Nanobody design against a Planktomarina DUF6477 protein

The target was a DUF6477 family protein from Planktomarina, or possibly one domain of it. The site was a largely helical surface with adjoining loops, and the binder was a 115-residue nanobody (VHH).

Target sequence: MRHIELRLNTLKRPKLMLEAARNGLASYDPSRHLPGLLGGSLHRSKTGQLDCLLDIEETYNRLRKEKRAEYSPARHIRYLIAILAEYSSLKKT

Starting nanobody: EVQLVESGGGLVQTGDSLRLSCAASGSSGLILLMAWFRQAPGKQRELVARVTLTGRTYYADFAKVRFTISRDTAKQTVYLQMSSLRPEDTAVYYCAVIDPWDHYWGQGTQVTVSS

Modelled complex:
Amino acid sequence: MRHIELRLNTLKRPKLMLEAARNGLASYDPSRHLPGLLGGSLHRSKTGQLDCLLDIEETYNRLRKEKRAEYSPARHIRYLIAILAEYSSLKKT
Amino acid sequence: EVQLVESGGGLVQTGDSLRLSCAASGSSGLILLMAWFRQAPGKQRELVARVTLTGRTYYADFAKVRFTISRDTAKQTVYLQMSSLRPEDTAVYYCAVIDPWDHYWGQGTQVTVSS
Repeated sequence: MRHIELRLNTLKRPKLMLEAARNGLASYDPSRHLPGLLGGSLHRSKTGQLDCLLDIEETYNRLRKEKRAEYSPARHIRYLIAILAEYSSLKKT
Repeated sequence: EVQLVESGGGLVQTGDSLRLSCAASGSSGLILLMAWFRQAPGKQRELVARVTLTGRTYYADFAKVRFTISRDTAKQTVYLQMSSLRPEDTAVYYCAVIDPWDHYWGQGTQVTVSS
């Protein structure tokens, strides 16, 4: 069982958030966008980058569920876009 | 915003242990992810370990056995316990954090491991 596929298959997020993330894929550019999402540093492997994105996204989802004032739907969706794009890229290679 | 103060670096011998600390200040304690990175001379900065608000951890392969990351949420502090140090662990170690709005880097602490 691939660890990444299991994490993605158990991902439960609002339908409108996932649709917004899918709509954002066309504008996503990993060389421009990924450093800001991962704290300005890159893992060497694509699998490692995707794991890190999933770790951070999980914390945003906790903020959403707890209805925290610090929660930003826009930033949460940016992580979902990157996750979908990087997973799609990994499957093609 | 968030300010990071690293400490605990220094010169040690092969086989020694060292504990790094990084205290984060300036926000409500909603730090989503805390991490340690390192950069040896002439090499790219690389992840050592990270820990998230939900308690999930990750370690690079070189760190998996010898290093332990932990956080004290009340103090907003992350620790890196390094054991069985080797000369190849010589690097500047950087603390990094992600809060809900941005990411931040410390200025680094030097770790030098002599043979």

Residues are numbered sequentially along each chain, without an antibody numbering scheme. All structures and effects on binding came from computational prediction, and none was measured.

In the starting model, the nanobody's CDR1 covered target I56, T59, Y60 and L63, while CDR2 met the charged D55, E58 and R62. CDR3 reached from target G36 and G39 across to Y60 and R75, and framework residues lay against the target loop holding S41 and H43. Each round made one or two swaps in the parent sequence, meaning the best design up to that point.

1. Given L33I, predicted binding to the target dropped sharply. Binder L33, in CDR1, had rested against target I56, and the variant could not be placed reliably on the target. Isoleucine is as hydrophobic as leucine but branches closer to the backbone, so shape may have mattered here. The swap was dropped.

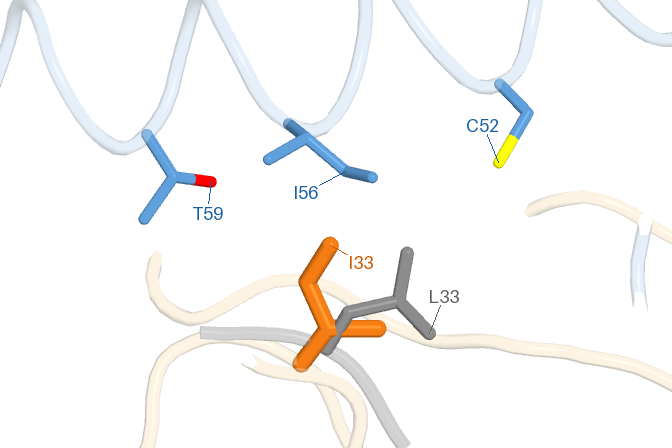
L33I near target C52, I56 and T59, with the old side chain gray, the new one orange and target residues blue. Each close-up shows one of several predicted models, with close polar atoms joined by dashes; a bond that most other predictions lack is treated as absent in the text.

2. In silico, L33I together with T54L lowered affinity for the target. Binder I33 touched target D55 as well as I56. In CDR2, binder T54 had lain against target T59 and R62, whereas L54 lay against E58 and R62. The loss was smaller than with L33I alone, suggesting that T54L partly compensated, but neither swap was kept.

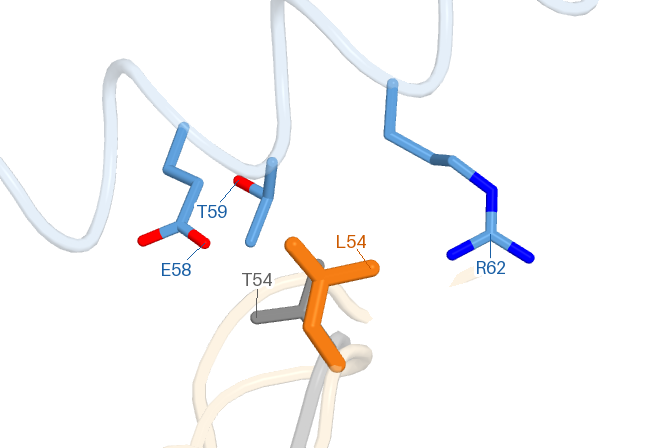
T54L beside target E58, T59 and R62.

3. For H103L, the predicted direction of binding was steeply downward. Binder H103, in CDR3, had sat against target G36 and G39 and hydrogen bonded to the G36 backbone. Leucine's side chain cannot make that bond, which may be why no dependable complex emerged in this background. The parent sequence was unchanged.

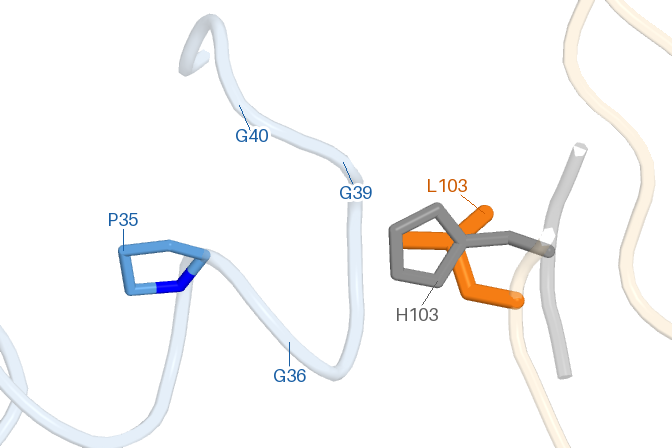
H103L beside target P35, G36, G39 and G40.

4. The pair L33I and I98L probably left the nanobody binding much less tightly, according to the model. Binder L33 and the CDR3 residue I98 had both touched target I56, and the variant found no convincing position. L33I had done comparable damage by itself, so the round said little about I98L. Both were set aside.

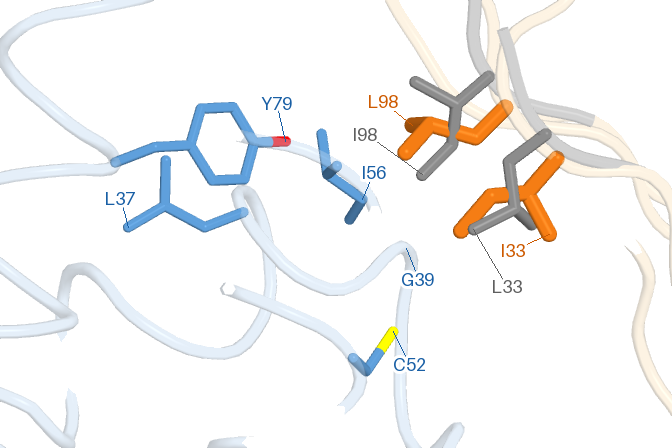
I98L and L33I with target L37, G39, C52, I56 and Y79.

5. The P100D variant was predicted to bind more weakly than the parent sequence. Binder P100, in CDR3, had made backbone hydrogen bonds with target Y60 and R75 and touched E70. D100 hydrogen bonded to Y60, kept the backbone bond to R75 and lay against that arginine, but left E70. Binder L32 lost target T59 and L63, and binder I98 moved from target I56 to L38. The short aspartate may have gained too little to pay for this rearrangement, and it was not retained.

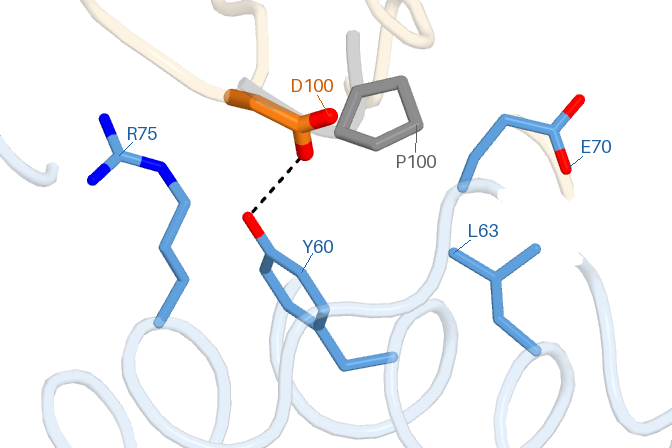
P100D among target Y60, L63, E70 and R75.

6. The modeled complex suggested that L30F with R56L greatly loosened binding. Binder L30, in CDR1, had touched target E70. Binder R56, in CDR2, had formed salt bridges with target D55 and E58, despite lying near the like-charged target R7. The variant's placement was uncertain. Losing the salt bridges was a plausible cause, though this round alone could not separate the swaps, and both were discarded.

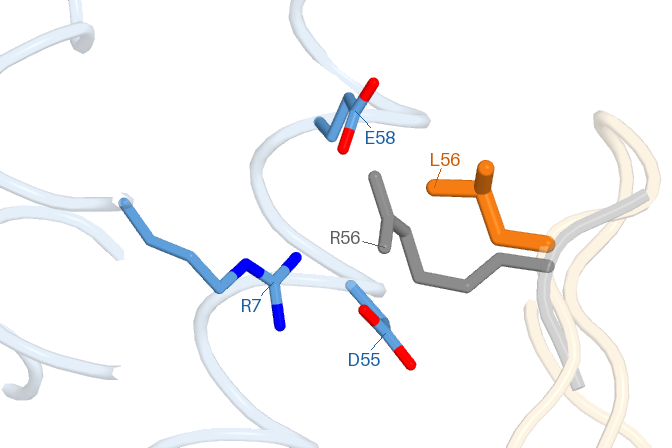
R56L near target R7, D55 and E58.

7. With L53E and D99E, predicted binding fell steeply. Binder L53, in CDR2, had made a backbone hydrogen bond with target R62, while binder D99, in CDR3, had only grazed target Y60. No reliable complex was obtained. A new charge beside the target helix or a longer side chain in CDR3 could each have been responsible, and neither was kept.

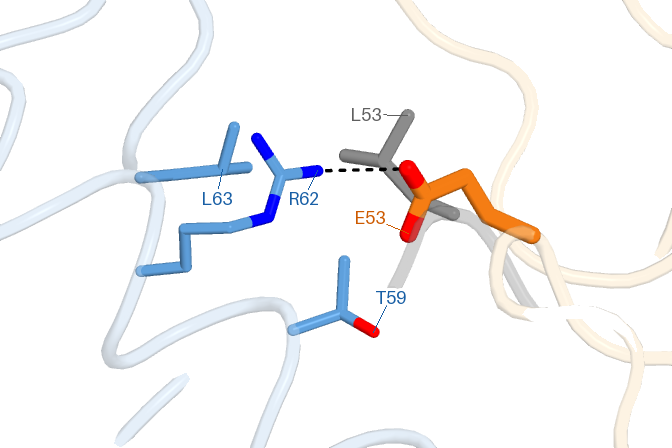
L53E beside target T59, R62 and L63.

8. In silico, L30F alone left affinity about where it was. The phenylalanine lay against target R68 instead of E70. Binder I98 gained target L38 and binder P100 settled against target Y60, while binder T54 lost target T59 and binder R56 lost its close contact with target R7. The parent sequence stayed, and the neutral result pointed to R56L as the likely problem in round 6.

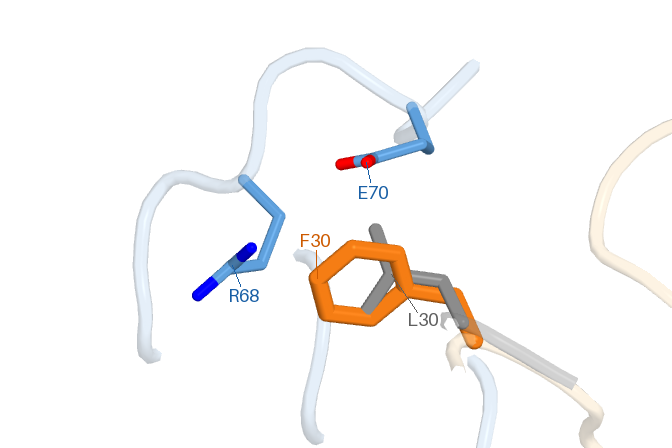
L30F near target R68 and E70.

9. For L32N, the computed trend in binding was strongly downward. Binder L32, in CDR1, had nestled against target T59, Y60 and L63, a largely nonpolar patch. The shorter, polar asparagine was probably a poor match for that surface, and the variant had no well-defined position on the target. Leucine was retained.

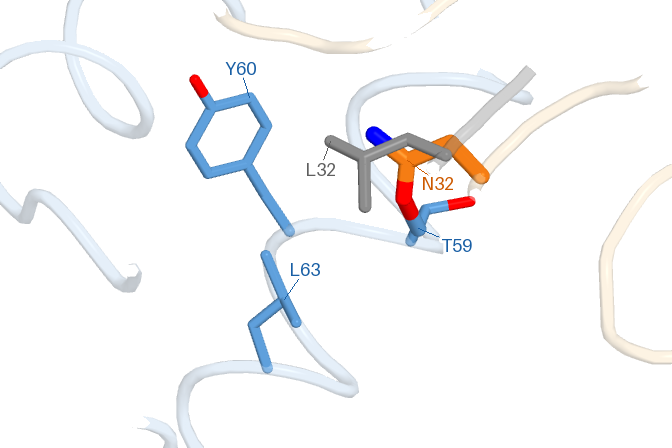
L32N facing target T59, Y60 and L63.

10. By prediction, L30W left the nanobody binding about as tightly as before. The tryptophan gave up target E70 and spread over R62, L63, E66 and R68. Binder Q44 gained a hydrogen bond to target R44, and binder I98 and P100 gained contact with target L38 and Y60, respectively. The contacts did not explain why this broader footprint brought no benefit, and the swap was not adopted.

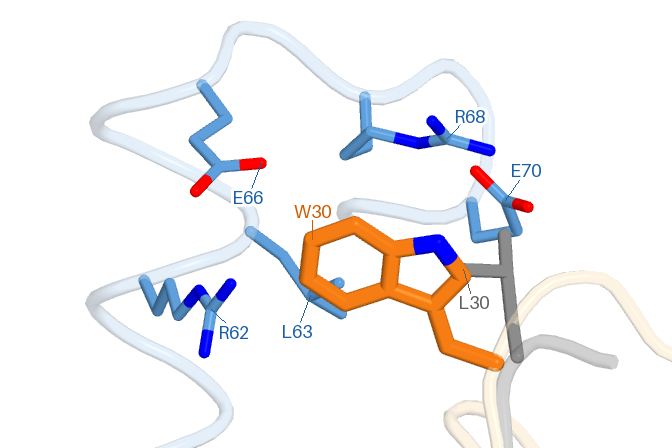
L30W with target R62, L63, E66, R68 and E70.

11. Against the parent sequence, the T52Y variant was expected to bind far more weakly. Binder T52, in CDR2, had sat directly against target D55, which also paired with binder R50 and R56. A tyrosine ring may have been too bulky for that space, and the variant could not be positioned with confidence. Threonine stayed.

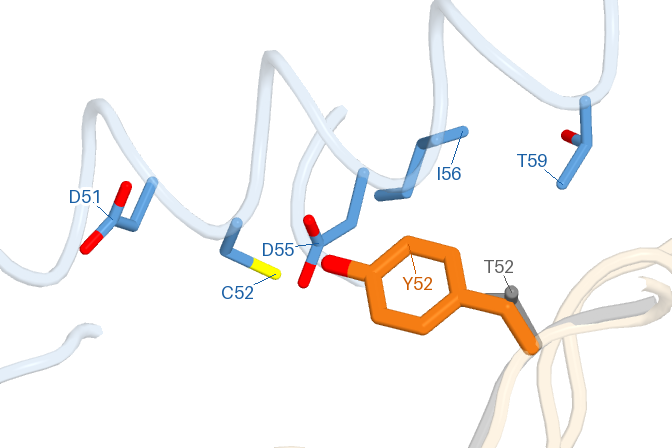
T52Y in superposed models, with target D51, C52, D55, I56 and T59.

12. The modeled complex suggested that P100E with H103L tightened binding. Binder E100 hydrogen bonded to target Y60, kept the backbone bond to R75 and lay along that arginine instead of E70. Binder L103 touched target G39 but lost G36. Elsewhere, binder L32 traded target T59 and L63 for I56, binder L33 gained target L42, and binder R45 made a backbone hydrogen bond with target R44. Binder R56 eased away from target R7.

Glutamate's longer reach may have suited target R75 better than aspartate's had, though the listed contacts at that position were alike. H103L alone had been strongly unfavorable and P100E was never tried alone, so the gain could be credited only to the pair. This variant became the parent sequence.

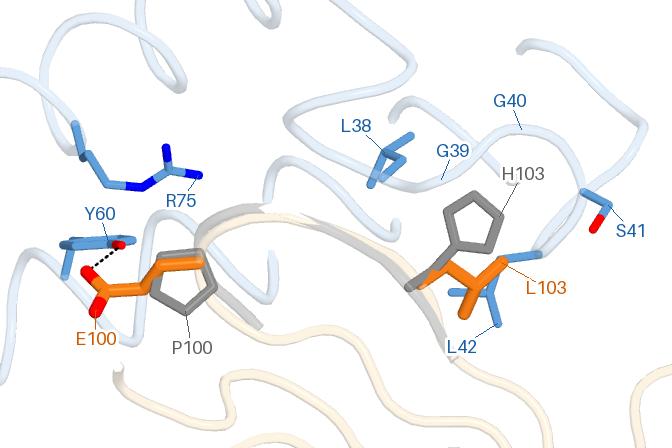
P100E and H103L in superposed models, with target L38, G39, L42, Y60 and R75.

13. Given L30Y and R56A, predicted binding dropped a long way. Binder L30 had still touched target E70, and binder R56 had still paired with target D55 and E58. The variant yielded no trustworthy complex. Other aromatics had been tolerated at binder position 30 in the earlier parent sequence, making the lost arginine the likelier cause. Neither swap was carried forward.

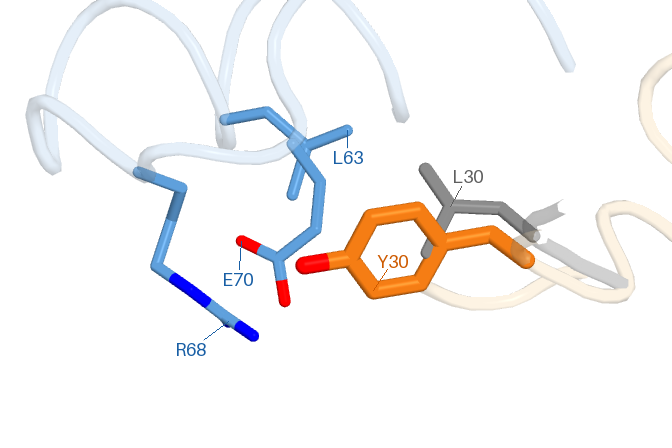
L30Y in superposed models, with target L63, R68 and E70.

14. In silico, L30K with T54E lowered affinity severely. Binder L30 had touched target E70, and binder T54 had touched target T59 and R62. Although the new charges might have paired with E70 and R62, the model found no dependable arrangement. Repulsion between binder E54 and nearby target E58 was one possibility, but the swaps were not tested separately. Both were dropped.

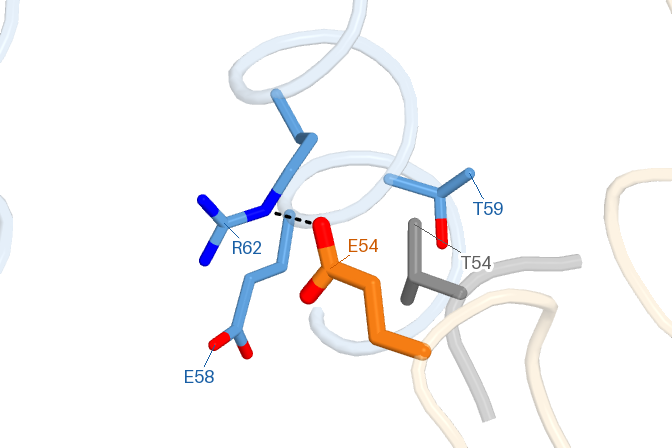
T54E beside target E58, T59 and R62.

15. For R56P, the predicted direction was sharply downward. Proline removed the side chain that bridged to target D55 and E58, and it may also have strained the CDR2 backbone. The variant could not be placed reliably. Leucine, alanine and proline at binder position 56 all lacked the positive charge, which fitted a need for those salt bridges. The arginine stayed.

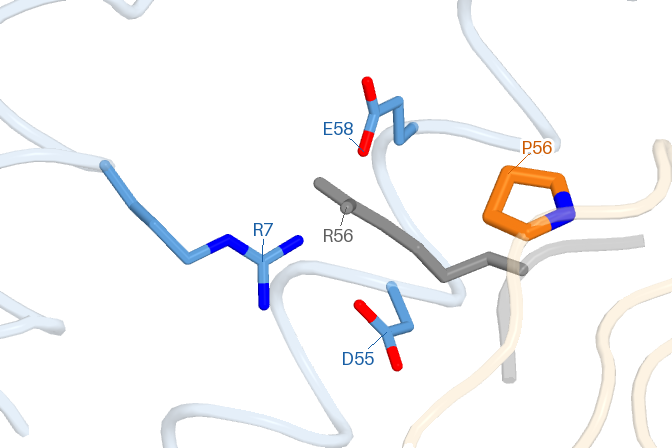
R56P near target R7, D55 and E58.

16. Together, L30F and L53F probably left the nanobody binding far less tightly, as modeled. In this parent sequence, binder L30 touched target E70 and binder L53 rested on target T59. No convincing complex formed. L30F had been neutral in the earlier background, so crowding by the ring at binder position 53 seemed the likelier cause. Neither was kept.

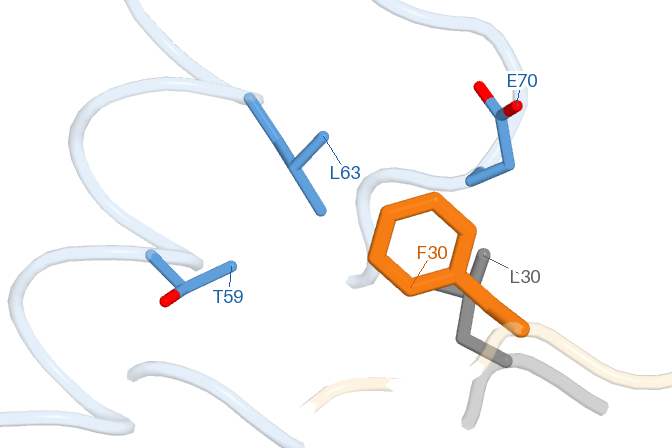
L30F with target T59, L63 and E70.

17. The L33F variant was predicted to bind much more weakly than the parent sequence. Binder L33 had fitted against target L42 and I56, and with phenylalanine the placement became uncertain. As with isoleucine, a hydrophobic side chain was not enough, suggesting a snug space suited to leucine's shape. The swap was discarded.

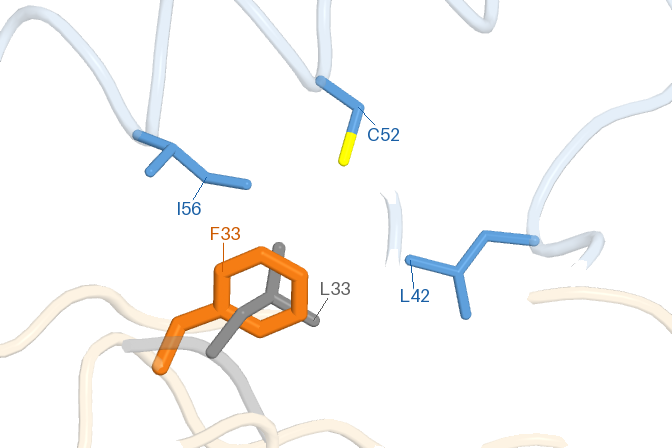
L33F near target L42, C52 and I56.

18. The modeled complex suggested that T54L tightened binding. Binder L54 kept the threonine's contacts with target T59 and R62 and also reached E58. The longer nonpolar side chain probably covered the carbon-rich stems of the charged residues without adding a charge of its own. This agreed with the hint from round 2, and the swap joined the parent sequence.

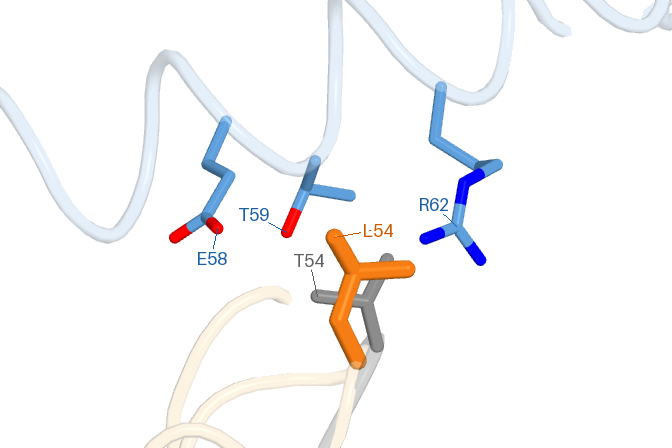
T54L beside target E58, T59 and R62.

19. Given I98L, predicted binding rose. Binder position 98 touched target L38 both before and after, and binder R50 gained close contact with target D55, its salt-bridge partner. Moving the side-chain branch outward may have let the interface settle, although the contacts explained the gain only in part. The result supported L33I as the cause of the loss in round 4, and the swap was kept.

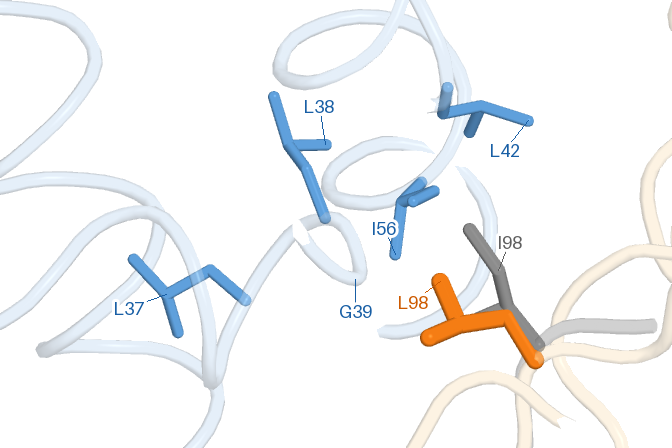
I98L among target L37, L38, G39, L42 and I56.

The best design carried T54L, I98L, P100E and H103L. It was predicted to bind far better than the starting nanobody, with a confidently modeled interface in which binder E100 also formed a salt bridge with target R75.

Final nanobody: EVQLVESGGGLVQTGDSLRLSCAASGSSGLILLMAWFRQAPGKQRELVARVTLLGRTYYADFAKVRFTISRDTAKQTVYLQMSSLRPEDTAVYYCAVLDEWDLYWGQGTQVTVSS

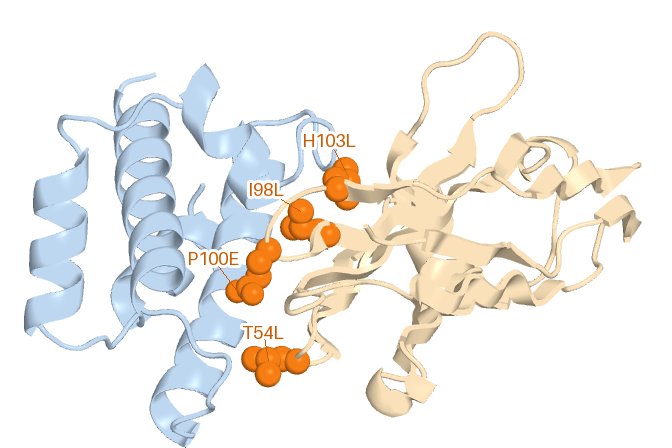
The whole final complex, with the target pale blue, the binder pale orange and side chains that differ from the start as orange spheres.

Overall, the predictions favored leucines over the target's nonpolar surface: binder L32 against target I56 and Y60, binder L33 against target L42 and I56, and binder L98 against target L38. Along the target's charged helix, they favored arginine at binder position 56 for target D55 and E58, a small residue at 52, and leucines at 53 and 54. Binder R50, never varied, also paired with target D55 and hydrogen bonded to target H43. In CDR3, glutamate at 100, facing target Y60 and R75, was favored in combination with leucine at 103 against target G39. Binder position 30 tolerated phenylalanine or tryptophan without predicted gain.

The predictions argued against a small polar residue at binder position 32, a differently shaped hydrophobe at 33, a bulky ring at 52, aspartate at 100, H103L on its own, and removing the arginine at 56. Glutamate or phenylalanine at 53 and glutamate at 54 also looked unfavorable, though each was tried only alongside another swap.